A tryptophan on a helix marks this site on the small chain of bacterial ribulose bisphosphate carboxylase, where a hydrophobic strand and a long N-terminal loop supply much of the remaining surface. The binder is a nanobody. Nothing here is measured experimentally: all structures and binding effects are computational predictions.

Target sequence: MELRTVQQGTFAFLPPLTDEQIRDQLQWILDQGYVVSVEYTDDPSPRNLFWRMWGLPMFDVKDAAAVWLEFEACRKAFPDQYIKINGYDPIRQGQAVSFVAHWPDAGR

Starting nanobody: QVQLQESGGGLVQPGGSLRLSCAASGFTFSTSWMSWVRQAPGEGREWVSTILVGGGSTYYADSVKGRFTIARDNVKNTLYLLMDSLKSDDTAVYYCARIDPSRGEFVYWGQGTQVTVSS

Numbering runs sequentially along each chain and follows no antibody scheme. The tryptophan is target W28, and at the start it meets binder T31 in CDR1 and V53 in CDR2. Binder W33 lies against target L14, L17 and F99, while framework W47 covers target F13, L14 and P15. In CDR3, binder P101 forms a backbone hydrogen bond with target V100. Each candidate is built on the best design so far, called the baseline, and compared with it.

The first candidate carries W33V in CDR1, and predicted binding decreases. The tryptophan spans target L14 and L17 in the loop and F99 in the strand, whereas the valine variant yields no reliable model of the complex. A short, branched side chain probably cannot bridge those surfaces.

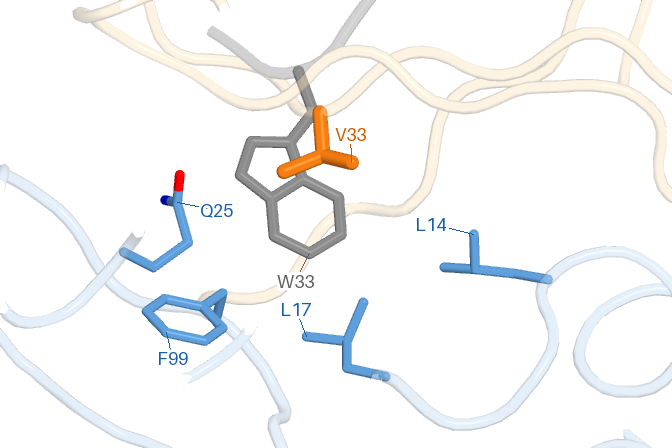
W33V is shown with target L14, L17, Q25 and F99, with the old side chain in gray, the new one in orange and target residues in blue. Throughout, dashed lines are the polar contacts of just the one model drawn; some don't hold up in repeat predictions, and the text doesn't count them.

At the same position, W33F is computed to be neutral for binding. Phenylalanine keeps target L14 and F99 but gives up L17. Elsewhere, binder T31 and T50 gain hydrogen bonds to the backbone of target A96 and F13, respectively, and binder R103 meets target P46. A smaller aromatic ring seems adequate, but it brings no advantage and W33 stays.

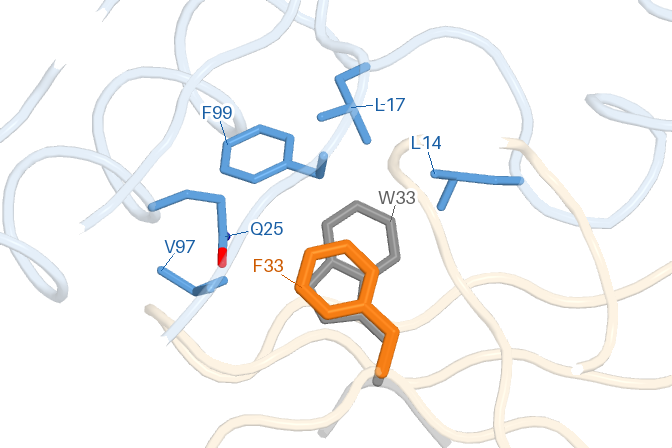
W33F is shown with target L14, L17, Q25, V97 and F99.

Together, I99N and G104N in CDR3 make for an essentially unchanged binder in the prediction. Binder position 99 moves from target F13 to L14, and position 104 still only grazes the surface. The nanobody shifts, bringing its V37 and A97 onto target F11 and its E105 onto target P46. In exchange, binder Y59 loses its hydrogen bond to target Q21, and binder F106 leaves target F13. The gains and losses may cancel, and neither change is kept.

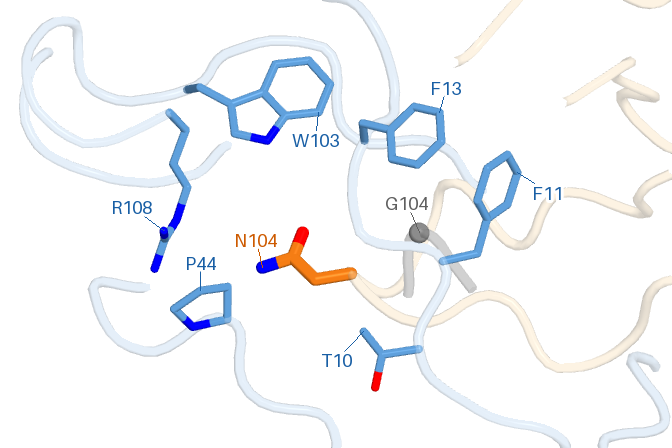
G104N is shown with target T10, F11, F13, P44, W103 and R108.

The binder bearing G104W is predicted to perform like the baseline. Glycine only brushes target T10, F11 and F13, while tryptophan rests against target V100 in a shifted pose, and the backbone of binder T58 gains a hydrogen bond to target Q21. The bulk is accommodated without evident benefit, so glycine remains.

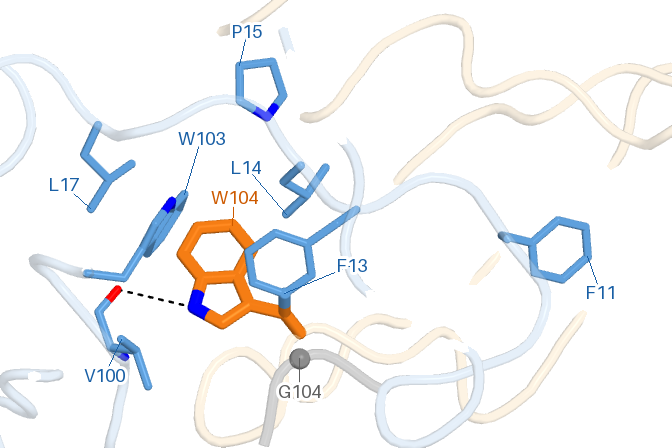
G104W is shown with target residues including F11, F13, V100 and W103.

After L52H in CDR2 and E105F in CDR3, predicted affinity is reduced. In the baseline, binder L52 lies against target Q25, and binder E105 skims target F13 and P46. The candidate cannot be placed on the target with confidence, so contacts cannot explain the loss or assign it to either change. Both are dropped.

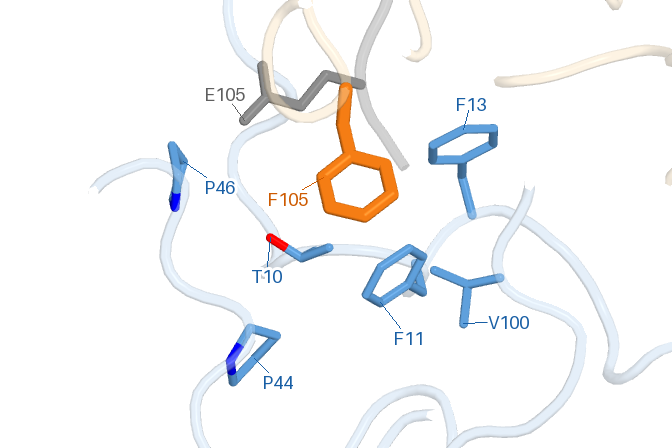
E105F is laid onto the earlier design's pose, beside target T10, F11, F13, P44, P46 and V100.

With V53L in CDR2, predicted binding increases. Valine touches only target W28, but leucine also reaches target Q25 and V97, and its backbone forms a hydrogen bond to Q25. Binder G54 loses its own backbone bond to that glutamine, while binder S57 gains a hydrogen bond to target D24. One extra carbon plausibly lets the side chain fill the space between helix and strand. This candidate becomes the baseline.

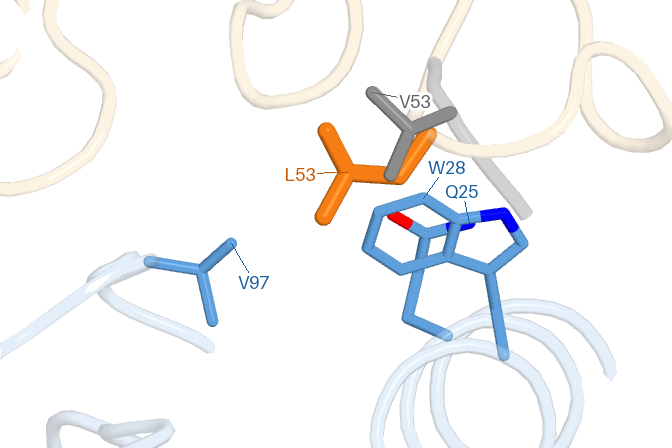
V53L is shown with target Q25, W28 and V97.

On that background, W33S is predicted to be strongly destabilizing for binding. The tryptophan's packing against target L14, L17 and F99 gives way to a complex with no dependable pose. Taken with valine and phenylalanine, the small, polar serine suggests that this patch needs a broad hydrophobic face. W33 is retained.

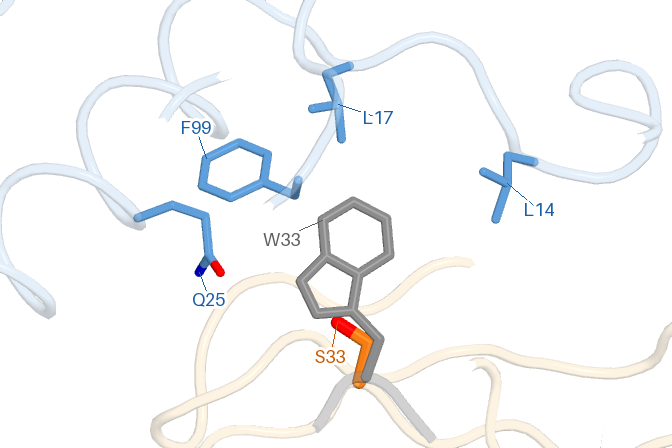
W33S is laid onto the earlier design's pose, beside target L14, L17, Q25 and F99.

G104V makes for a binder of about the same expected strength. In the current baseline, the glycine shares a backbone hydrogen bond with target T10. Valine replaces it with packing against target T10 and F11, apparently an even trade, and the baseline stands.

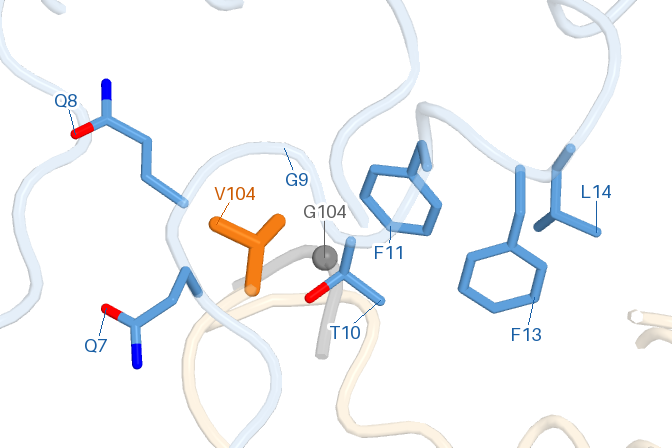
G104V is shown along the target loop, including G9, T10, F11 and F13.

The candidate bearing E105D and V107L, both in CDR3, performs like the baseline in the model. Glutamate has only glancing contact with target Q8, G9 and P46, whereas the shorter aspartate hydrogen-bonds to the backbone of G9. Binder position 107 has no lasting contact in either form. A backbone bond appears between binder R45 and target V6, and the one between binder G104 and target T10 disappears. Neither change carries forward.

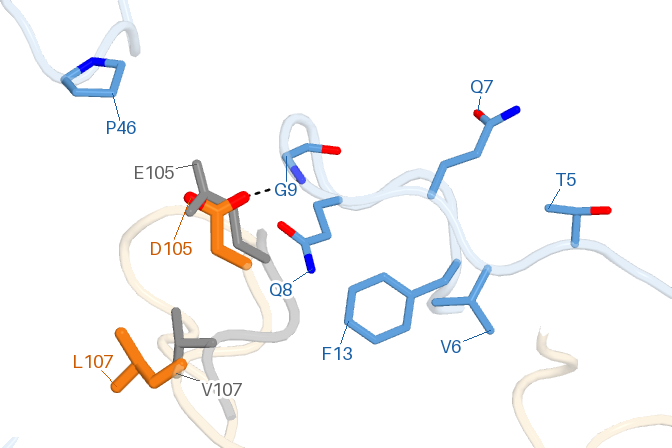
E105D and V107L are shown with target residues including V6, Q8, G9 and P46.

After V107D alone, computed affinity is reduced. Neither valine nor aspartate engages the target consistently. The bond from binder G104 to target T10 is lost, but the previous candidate loses it too at no net cost, so the contacts leave this result unexplained. The baseline holds.

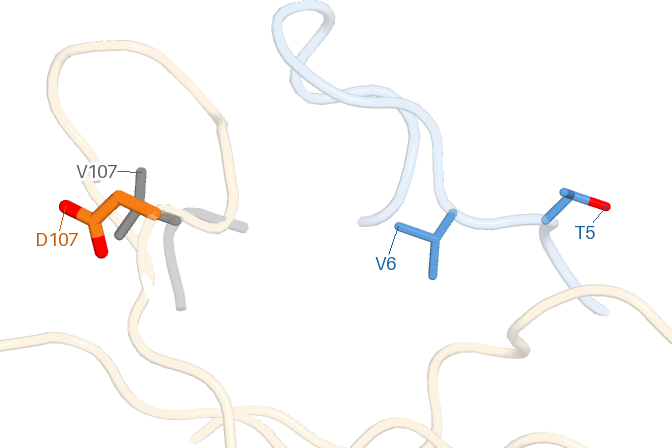
V107D is shown with target T5 and V6.

For T31N in CDR1, the predicted effect is an increase in binding. Threonine sits against target W28 and V97. Asparagine leaves W28, keeps V97 and forms a hydrogen bond to target Y34. Its amide extends farther than the threonine hydroxyl, which probably suits this polar partner beside the hydrophobic patch. N31 joins L53 in the baseline.

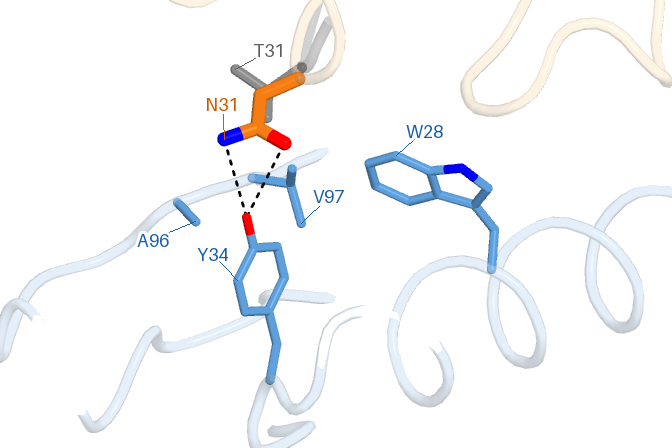
T31N is shown with target W28, Y34, A96 and V97.

The CDR3 pair P101A and V107D is computed to be stabilizing for binding. Alanine preserves both the proline's packing against target F99 and its backbone bond with target V100. Binder D107 still has no steady partner, and the bond from binder G104 to target T10 is again lost. These contacts do not account for the gain. Removing proline might let the loop settle more comfortably, but P101A is not tested alone, and the single V107D change was made on a different baseline. The credit belongs to the pair, and both are carried forward.

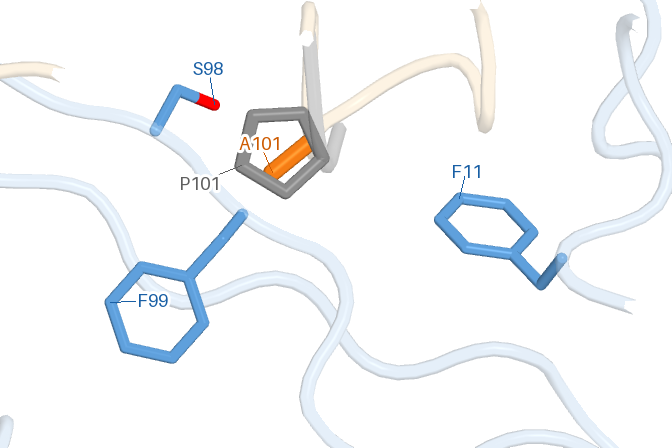
P101A is shown with target F11, S98 and F99.

N31I makes for a far worse predicted binder. In this baseline, asparagine hydrogen-bonds to target Y34 and lies against Y34, A96 and V97. Isoleucine keeps the latter two but exchanges Y34 for target W28, and binder L53 loses touch with target V97. The branched hydrocarbon cannot supply the hydrogen bond and may also disturb the leucine's fit. N31 stays.

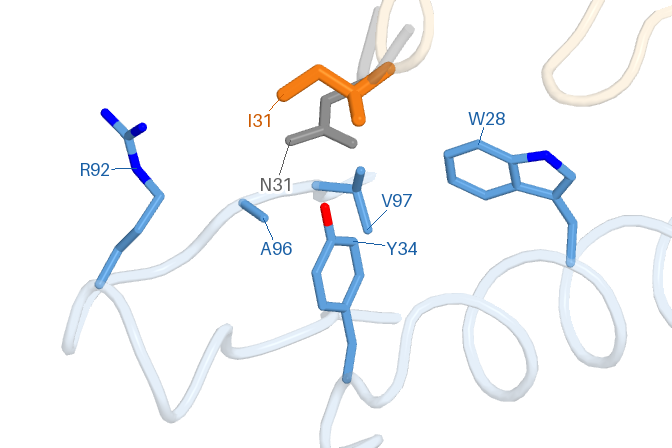
N31I is shown with target W28, Y34, R92, A96 and V97.

The binder bearing S102R and G104R in CDR3 is predicted to underperform the baseline. Binder S102 sits against target S98, whereas arginine only grazes target K84, S98, F99 and V100. At binder position 104, light contact becomes packing against target F11 and W103. Losing the serine's close fit or bringing positive charge near K84 could be costly, though the two changes cannot be separated. Neither is adopted.

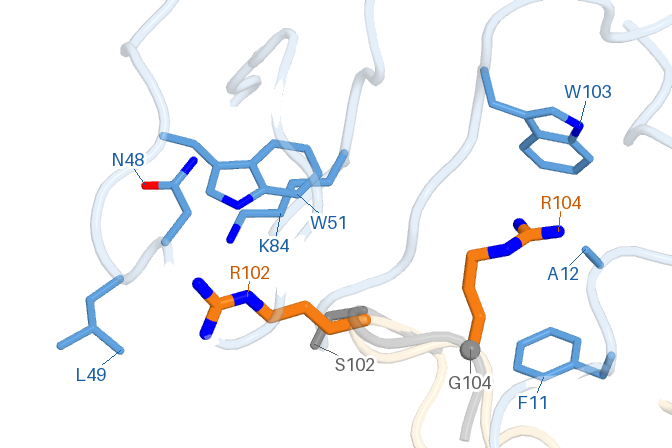
S102R and G104R are shown with target residues including F11, W51, K84 and W103.

After L53N and G56A in CDR2, expected affinity is greatly reduced. Asparagine retains target W28 but loses the leucine's packing on target Q25 and V97, along with the backbone bond to Q25. Binder R103 also leaves target P46. Binder position 56 makes no steady contact before or after. The loss of leucine is a plausible cause, but replacing glycine could also strain the loop. Both changes are discarded.

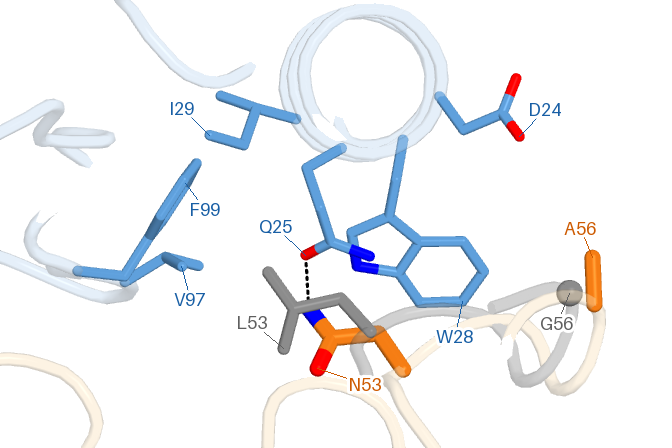
L53N and G56A are shown with target D24, Q25, W28, I29, V97 and F99.

With the reversion N31T, predicted binding decreases. Threonine touches target W28, A96 and V97, as isoleucine does, and likewise has no contact with target Y34. Asparagine is thus preferred to threonine on two backgrounds, which supports the inference that engaging Y34 is worth more here than touching W28. The baseline keeps N31.

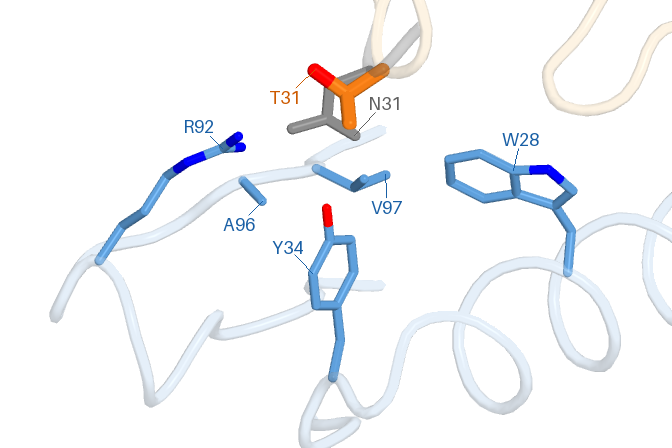
N31T is shown with target W28, Y34, R92, A96 and V97.

L53Q is modelled as strongly destabilizing for binding. Glutamine hydrogen-bonds to target Q25 and still meets W28, but it lacks the leucine's packing against Q25 and V97. The losses spread: binder N31 no longer packs against target Y34, binder W33 loses a hydrogen bond to target Q25, and binder T50 leaves target L14. This single change suggests that a polar amide is a poor substitute for hydrophobic filling here, and it is not kept.

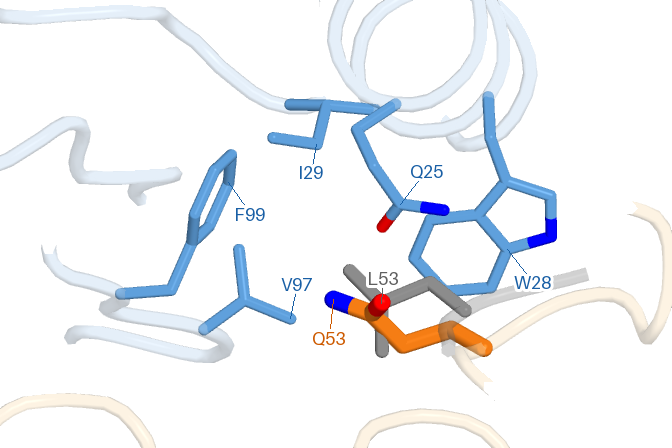
L53Q is shown with target Q25, W28, I29, V97 and F99.

The best design overall carries T31N, V53L, P101A and V107D. It is predicted to bind far better than the starting nanobody, and its interface is modelled with confidence.

Final sequence: QVQLQESGGGLVQPGGSLRLSCAASGFTFSNSWMSWVRQAPGEGREWVSTILLGGGSTYYADSVKGRFTIARDNVKNTLYLLMDSLKSDDTAVYYCARIDASRGEFDYWGQGTQVTVSS

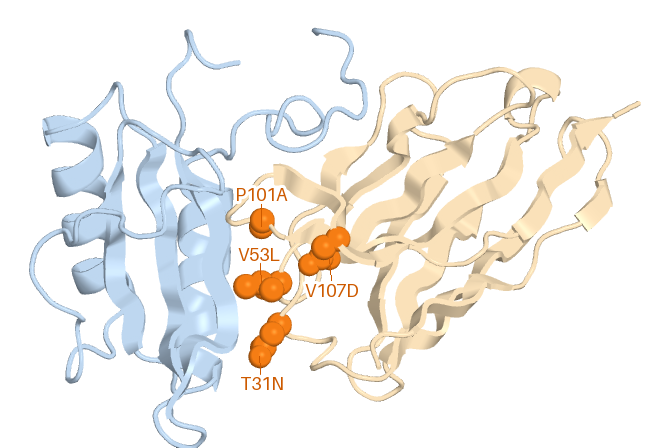
The whole final complex is shown with the target in pale blue, the binder in pale orange and the side chains that differ from the start as orange spheres.

The predictions favor a binder that covers the hydrophobic surface between the target's helix, strand and loop, and three binder positions give the clearest guidance. Position 33 needs an aromatic ring over target L14 and F99, with tryptophan and phenylalanine about equal. Position 53 does best with leucine, which spans target Q25, W28 and V97. Position 31 does best with asparagine, which hydrogen-bonds to target Y34. Around them, binder W47, Y59 and F106 lay aromatic side chains on the target loop, although no candidate tests their importance.

In CDR3, the favored design keeps the backbone bond from binder position 101 to target V100, holds the small S102 against target S98, and takes A101 and D107 as a pair. Binder position 104 accepts several side chains without predicted gain. The predictions argue against small residues at binder position 33, polar amides at 53, and isoleucine or threonine at 31. They also disfavor V107D on its own, L52H combined with E105F, and paired arginines at 102 and 104.